Biochemist: The target is an AsnC family transcriptional regulator from a Nitrososphaeria archaeon: MENIAGLNVDTLDVKIIEALQENTRATCKSIAKKVGSSDRTIARRIKRMEQAGIIRGYRVEVDKELVKTGLLKIAPQMISEDVIETSPAEWDSIASSIKDIFGVAGSVILFNMGEAIGRCYGRHLIGSNKTKDEQILNFAQIFQARGWGELTYNQIDYEKGTGRVTISKMPFKHQITENLVRGIFCGGLEEISSKKVLVKKVEGQESATDVQKFLFEIGG

The starting minibinder is: MREELRSLIVFLHSSRLDDGRYYFVVLHFFAYRERENGEDRDYLRVDIFDIFADPNGRDVEVDRRTRVYRIDDDNGDVVEYEEREYRYRR

Predicted complex (target, then binder):
């Protein structure tokens, strides 16, 4: 029974898995009919495979356009298998290493890295049929869905292209890593607006632990 | 009188665009020191390449920007910033 890559499965088990891969909502009765077995046998095999960890779970395929929005709380497993995720602690370690090598210039390096990340997010929003104002508002949802923190526009003057933003619940421990977050915000708005964006920290505000406020100006 | 101190290249791969092209970002950071009027000044040059390539790699568009920052160690901040933009097409 365990001759298939050291697993305790046989040819019937494989046929059951294949039927479930084709339709995860297949009933035991429908599988039994397809493979020439009984629903009781199929149910016992599925339960055994679940308990043994051979079947680790079930997934839904989701429209790629919905996934691109970043609105899903939990990414589909296929997308998770296609990406490398970096934790907040790993970003803090990268930021610390950059600071150790480049000193004060490390803050500029992190900002430019964030700006590139933000351009990627912004570019996906441009492909929608939304207005630029709607895209700017939707950027906050993508920013939050990607785990950079909560982004709240405190005011926006669309005619002047200026505003205030609060970024809260940032998951980083090192102050220098804040520059990455500031960059992501800046780059996203630059891509959406197709204009240079200036982002400036508001003086006399909370430390860079988990809340930071910025003034922004679109058009330089 | 430019002295190179450090460089760093960062390559960022983005997703495939809606028009079928691949999008890449390359960042090149170049830290250097120049002596100006008897004082050492530290700079960071950033070359930013936004690269758009069709799936066959035959048609490539590159948007290049160059930024130069003056680094002020005394207050830990950026003092000056210049940006130039170029566009290349095959």
């Amino acid at each position: 029974m365990e001759n298939i890559a050291g697993l305790n499965v046989d040819t019937l088990d494989v046929k059951i898995i294949e039927a479930l891969q084709e339709n995860t909502r297949a009933t035991c009765k429908s599988i039994a009919k397809k493979v020439g077995s009984s629903d009781r046998t199929i149910a016992r095999r599925i339960k055994r495979m679940e308990q043994a960890g051979i079947i680790r779970g079930y997934r839904v395929e989701v429209d790629k356009e919905l996934v691109k929005t970043g609105l899903l709380k939990i990414a589909p497993q296929m997308i998770s298998e296609d990406v490398i995720e970096t934790s907040p602690a790993e970003w803090d370690s990268i930021a610390s290493s950059i600071k150790d090598i480049f000193g004060v210039a490390g803050s500029v390096i992190l900002f430019n890295m964030g700006e590139a990340i933000g351009r990627c997010y912004g570019r996906h929003l441009i492909g929608s049929n939304k207005t630029k104002d709607e895209q700017i508002l939707n950027f906050a949802q993508i920013f939050q869905a990607r785990g950079w923190g909560e982004l709240t526009y405190n005011q926006i003057d669309y005619e002047k292209g200026t505003g205030r933003v609060t970024i809260s619940k940032m998951p980083f421990k090192h102050q220098i890593t804040e520059n990455l977050v500031r960059g992501i915000f800046c780059g996203g708005l630059e891509e959406i607006s197709s204009k240079k964006v200036l982002v400036k920290k508001v003086e006399g505000q909370e430390s860079a632990t988990d809340v930071q406020k910025f003034l922004f100006e679109i058009g330089g | 009188m430019r002295e190179e101190l450090r460089s760093l290249i960062v390559f960022l791969h983005s997703s495939r665009l809606d028009d079928g092209r691949y999008y890449f970002v390359v960042l090149h950071f170049f830290a250097y020191r120049e002596r100006e009027n008897g004082e050492d000044r530290d700079y960071l040059r950033v070359d930013i390449f936004d690269i758009f390539a069709d799936p066959n790699g035959r048609d490539v568009e590159v948007d290049r920007r160059t930024r130069v920052y003056r680094i002020d160690d005394d207050n830990g901040d950026v003092v000056e910033y210049e940006e130039r933009e170029y566009r290349y097409r095959r």

Where do they meet?

Structural biologist: The binder's strands lie across a mostly helical site, hydrophobic around target Phe102, Val108 and Ile109, and charged around Glu115, Arg119 and Arg123. Residues numbered above 100 are the target's, and all replacements are in the binder. Structures and outcomes are predictions and may not reflect real binding.

Biochemist: If we make L8Y/Y23S/I48L/E83S, do we lose affinity?

Structural biologist: Yes, predicted affinity falls. Tyr23, on the third strand, covers target Cys120 and Arg123, whereas serine offers only a hydrogen bond to Arg123. Ser83 also gives up a salt bridge to Lys196. Leu48's added packing apparently cannot compensate.

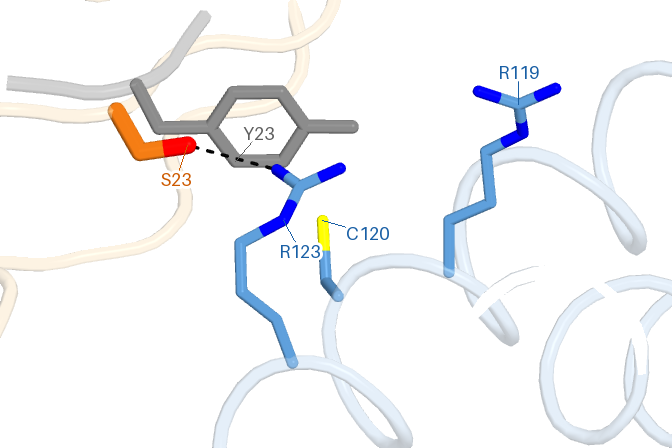
Y23S beside target Cys120 and Arg123, with the old side chain gray, the new orange and the target blue. These views use one predicted model apiece and draw its polar contacts as dashes; the text counts only contacts that most of the models share.

Biochemist: Suppose the starting design acquires Y23E/Y69L/I71V. Which way does binding move?

Structural biologist: Most likely far downward, although Glu23 pairs with target Arg123. On the fifth strand, Tyr69 rests against Val108 and hydrogen-bonds to Asn112. Leucine hardly reaches either, which may be the costly change.

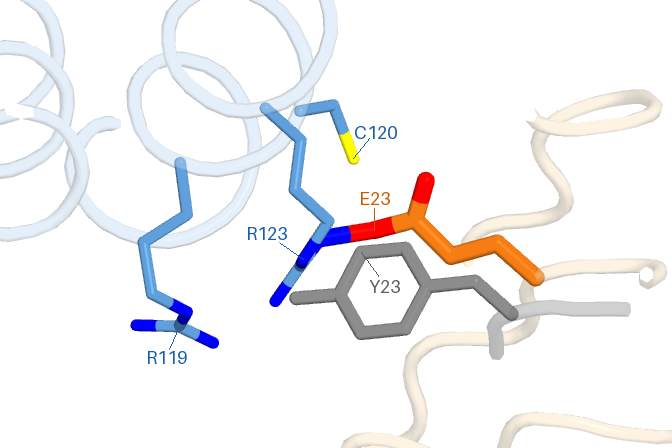
Y23E with target Arg119, Cys120 and Arg123.

Biochemist: Is L8F/F29L/A31L likely to harm binding?

Structural biologist: Yes, likely harmful. Positions 8 and 31 keep touching target Phe102. Phe29, on the third strand, spans Ile109, Asn112 and Met113, but leucine leaves the last two for Phe102, suggesting the ring's reach matters.

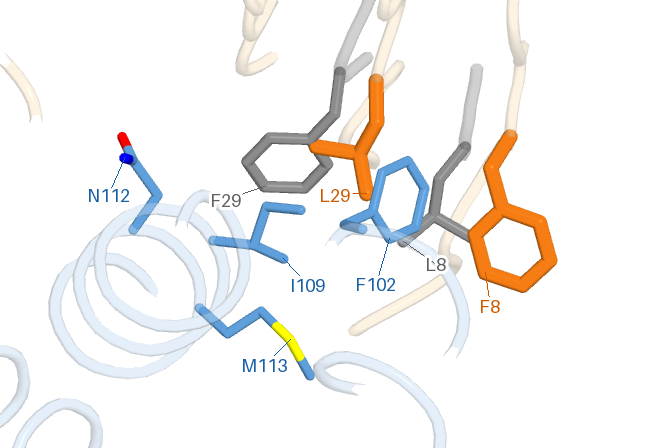
F29L and L8F with target Phe102, Ile109, Asn112 and Met113.

Biochemist: True or false: D18K/V25I/L27M strengthens binding.

Structural biologist: False; predicted binding is essentially unchanged. Ile25 keeps target Ala116, and Met27 adds Asn112 to its Met113 contact, so similar hydrophobic side chains seem interchangeable here. Lys18, in a loop, finds no partner.

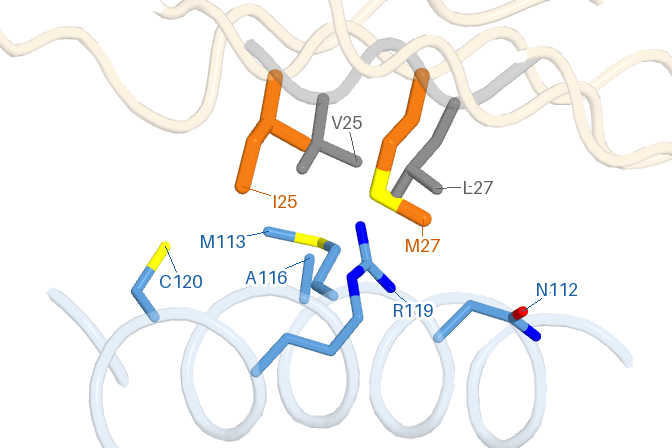
L27M and V25I near target Asn112, Met113 and Ala116.

Biochemist: Does V25N/F29L/D72L cost us affinity?

Structural biologist: Yes, heavily in the prediction, and the binder can no longer be placed reliably. Putting a polar amide against target Ala116 while removing Phe29's ring plausibly weakens the hydrophobic center.

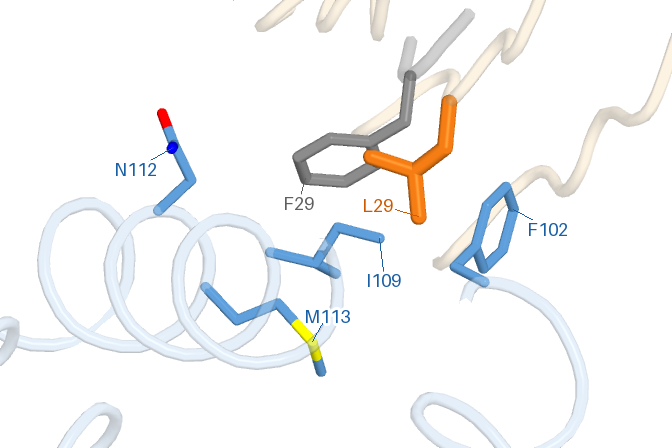
F29L with target Phe102, Ile109, Asn112 and Met113.

Biochemist: Where would D50T/I71R/D72G take binding?

Structural biologist: Downward, most likely. Thr50, on the fourth strand, loses aspartate's salt bridge to target Arg119. Ile71 fits the nonpolar pair Val104 and Ala105, while charged arginine keeps only Val104. Either loss could contribute.

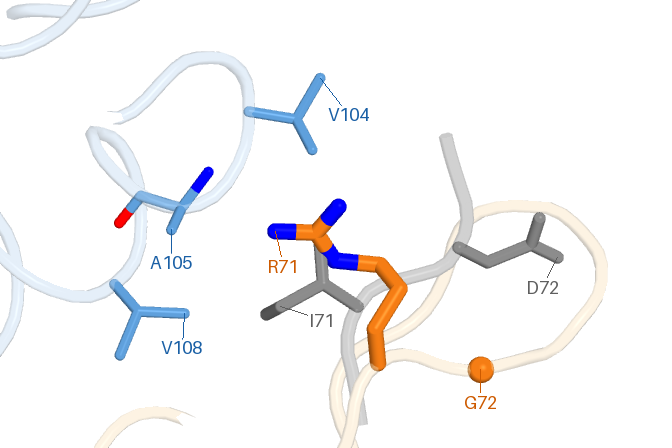
I71R and D72G with target Val104, Ala105 and Val108.

Biochemist: Is R6S/L44V/Y69F/D77E likely to be harmful?

Structural biologist: Yes, likely very harmful. Phe69 still touches target Val108 and Asn112 but lacks the hydroxyl for the hydrogen bond. Ser6 loses Ile101, and Val44 adds Ala105. I suspect the hydroxyl, though nothing isolates it.

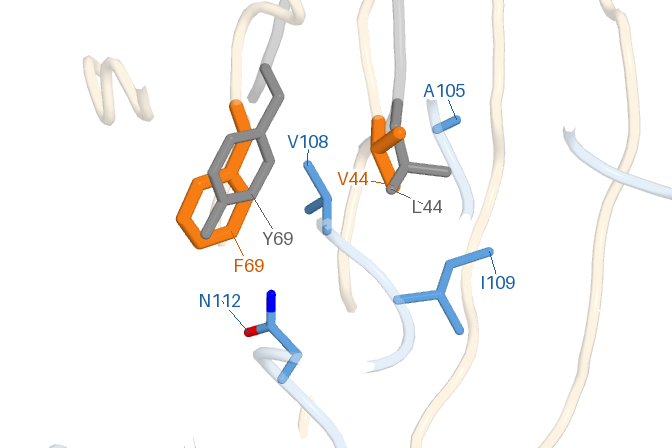
L44V and Y69F with target Ala105, Val108, Ile109 and Asn112.

Biochemist: True or false: S15Q/D18R/A53R/Y81E strengthens binding.

Structural biologist: True, predicted binding improves, and this becomes the current lead. Ser15, on the second strand, only grazes target His124; the longer glutamine lies against it and forms a hydrogen bond. Arg18 bonds to the His124 backbone and meets Gly127. Positions 53 and 81 make no lasting contact, so the gain probably comes from this edge of the site.

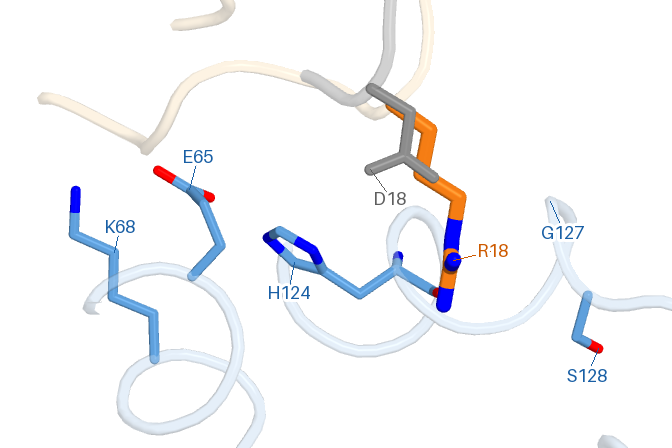
D18R near target His124, Gly127 and Ser128.

Biochemist: If we add R6G/L27M/A31L to the current lead, do we lose affinity?

Structural biologist: No, predicted affinity is kept. Gly6 surrenders arginine's hold on target Ile101 and most of Phe102, but Met27 extends from Met113 to Asn112 and Ala116. The changes may cancel.

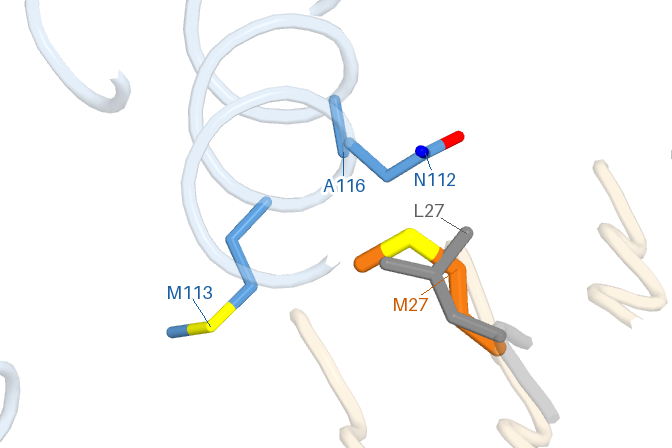
L27M with target Asn112, Met113 and Ala116.

Biochemist: And if the lead acquires R16Q/F29I/V78R, which way does binding go?

Structural biologist: Probably downward. Ile29 lets go of target Asn112 and Met113, as leucine does. On the sixth strand, Arg78 abandons valine's packing against Val104 and Val108 and brings a positive charge near Lys196.

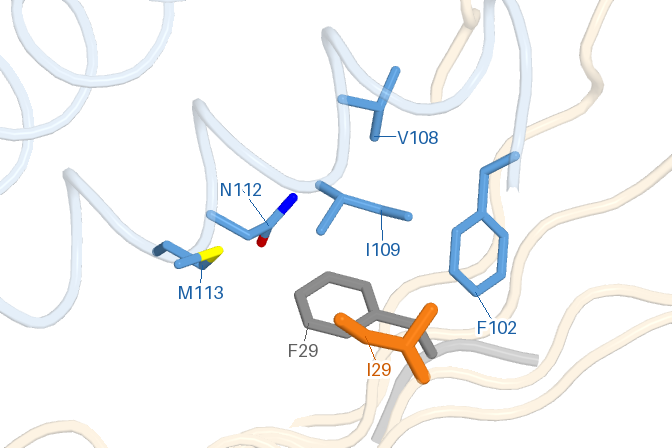
F29I near target Phe102, Ile109, Asn112 and Met113.

Biochemist: Is I9Q/Y23V/V46A likely to hurt?

Structural biologist: No, likely beneficial, and it becomes the current lead. Val23 drops target Cys120 but keeps Arg123, which now also pairs with binder Asp50. Ala46 draws back from Asn112 while Leu27 picks it up, and Gln9 stays off the target. Smaller side chains may let the sheet settle differently, but no single replacement can be credited.

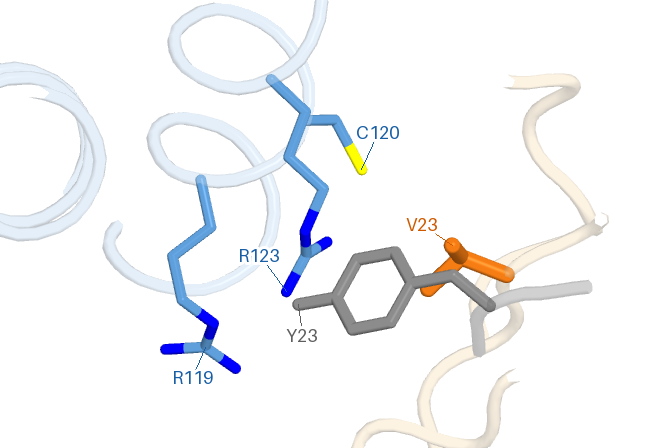
Y23V with target Arg119, Cys120 and Arg123.

Biochemist: True or false: Q15V/L27V/I48Y/D73Y strengthens this lead's binding.

Structural biologist: False; modelled binding gets weaker. Gln15 now hydrogen-bonds to the backbone of target Cys120, and loop residue Asp73 to that of Val104. Both bonds vanish, and the shorter Val27 loses Asn112 and Met113. New packing by both tyrosines seems a poor exchange.

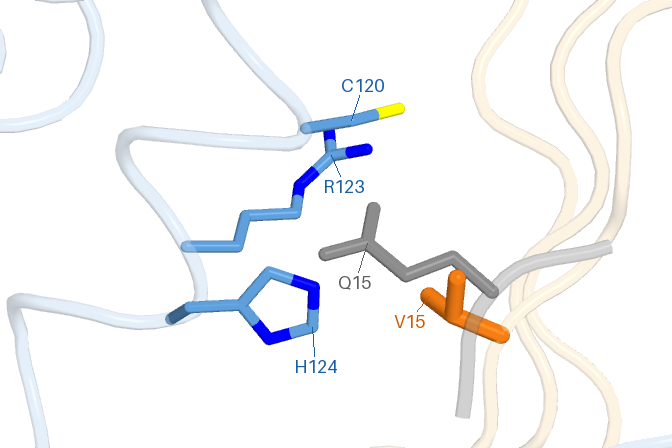
Q15V with target Cys120, Arg123 and His124.

Biochemist: Do we lose affinity with R18E/D50N/D77S?

Structural biologist: No, it is predicted to hold. Glu18 touches target Gly127 as arginine does, so positive charge looks unnecessary there. Asn50 trades two salt bridges for a hydrogen bond to Arg123, which apparently suffices.

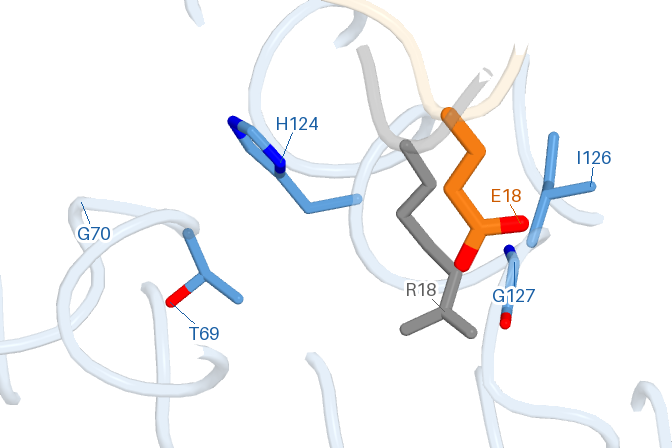
R18E near target His124, Ile126 and Gly127.

Biochemist: Which way would R6Y/R18H/L27Y/F29Q move binding?

Structural biologist: Most likely steeply downward, with no dependable binding arrangement left. Tyrosine might crowd target Met113, and polar glutamine is a poor partner for Ile109, but there are no contacts to check this against.

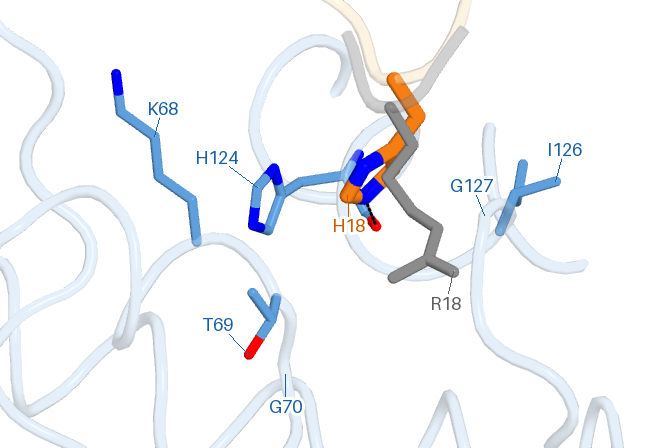
R18H near target His124, Ile126 and Gly127.

Biochemist: Is R18D/A46V/R58D/D73N likely to do harm?

Structural biologist: Yes, likely harmful. The short Asp18 only brushes target Gly127, and Asn73 loses the backbone bond to Val104. Val46 regains Asn112 as Leu27 loses it, while position 58 stays clear of the target.

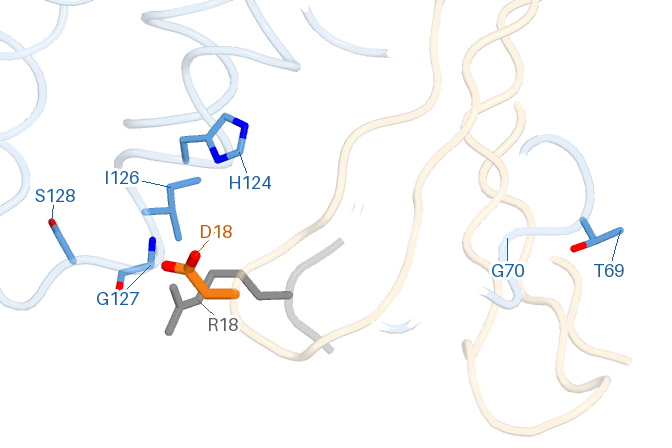
R18D near target His124, Gly127 and Ser128.

Biochemist: True or false: R6D/L8A/I71T strengthens binding.

Structural biologist: False; binding is expected to weaken. On the first strand, Asp6 loses arginine's hydrogen bond to the target Ile101 backbone, and Ala8 offers Phe102 less surface than leucine. Thr71 still meets Ala105, but nearby Asp73 loses its bond to Val104.

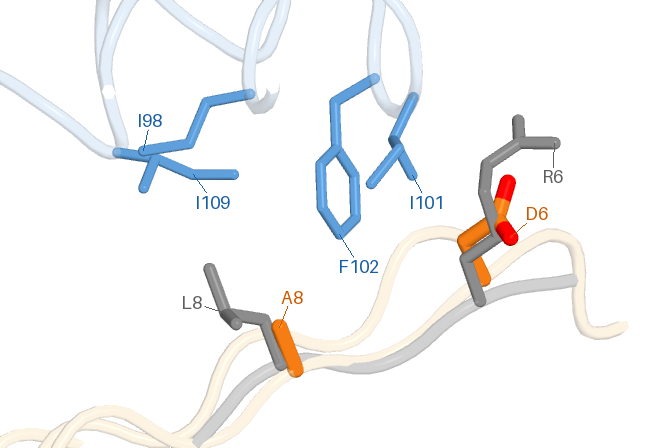
R6D and L8A near target Ile101, Phe102 and Ile109.

Biochemist: If we make L12F/Q15L/F29L/R65Y, does affinity suffer?

Structural biologist: Yes, predicted affinity falls sharply, and the binder's placement becomes uncertain. The mutant removes Gln15's amide, Phe29's ring and Arg65's salt bridges to target Glu115 and Glu190, so the blame cannot be apportioned.

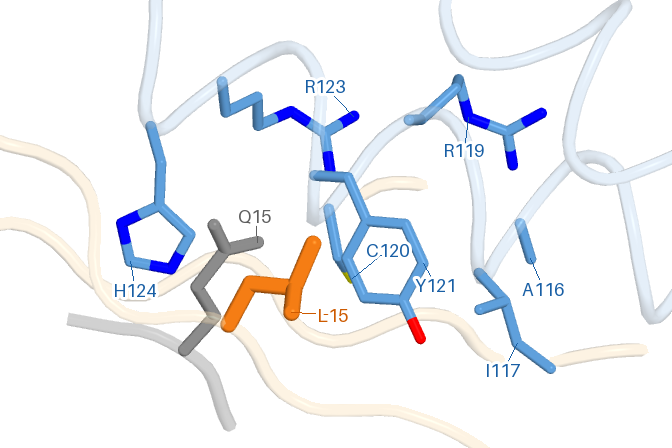
Q15L overlaid on the lead's pose, near target Cys120, Arg123 and His124.

Biochemist: Suppose the lead acquires D50V/R65V/D73N. Where does binding go?

Structural biologist: Downward, most likely. The valines erase the salt bridges from position 50 to target Arg119 and Arg123, and from 65 to Glu115 and Glu190, without adding packing. Asn73 again misses the Val104 backbone bond.

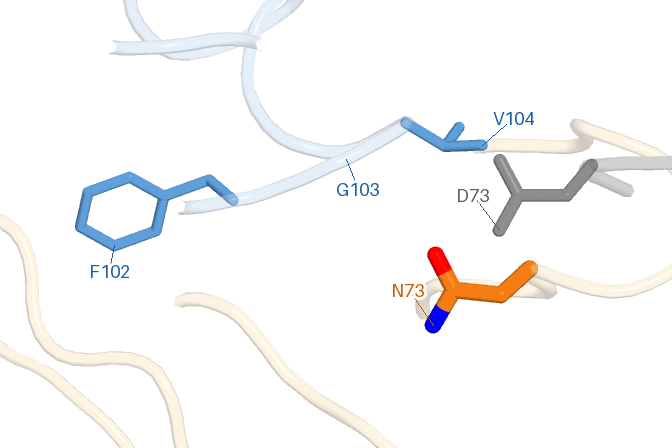
D73N with target Phe102, Gly103 and Val104.

Biochemist: Which design comes out best overall?

Structural biologist: The current lead, carrying S15Q/D18R/A53R/Y81E and I9Q/Y23V/V46A. It has a confidently modelled interface and is predicted to bind far better than the start: MREELRSLQVFLHSQRLRDGRYVFVVLHFFAYRERENGEDRDYLRADIFDIFRDPNGRDVEVDRRTRVYRIDDDNGDVVEEEEREYRYRR

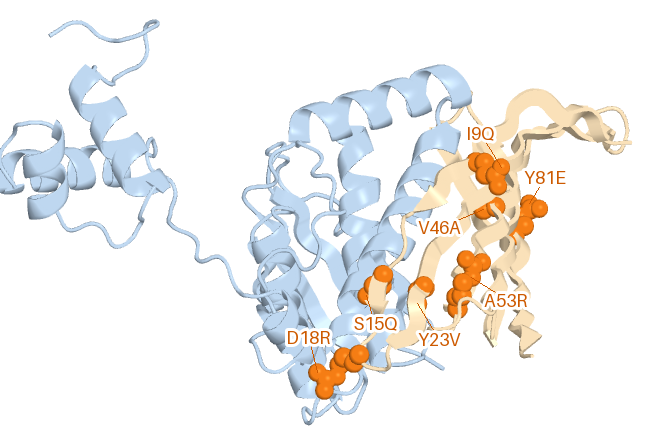
The final complex, with the target pale blue, the binder pale orange and the changed side chains as orange spheres.

Biochemist: So what does this target want from a binder?

Structural biologist: Replacements come in groups, so individual roles are inferred. The predictions favor a hydrophobic center, with binder Phe29 over target Ile109, leucine or methionine at 27 against Met113, and nonpolar side chains at 8, 71 and 78 facing Phe102 through Val108. Tyr69 adds both a ring and a hydroxyl for Asn112. Compact valine at 23 and alanine at 46 fit well in combination.

Around that center they favor polar anchors: Gln15 and Asp73 for the target's backbone, aspartate or asparagine at 50 for Arg123, and Arg65 for the glutamates. Position 18 accepts a long side chain of either charge. They argue against replacing Phe29 or Tyr69, putting charge on the hydrophobic patch, or trading those polar anchors for hydrophobic side chains.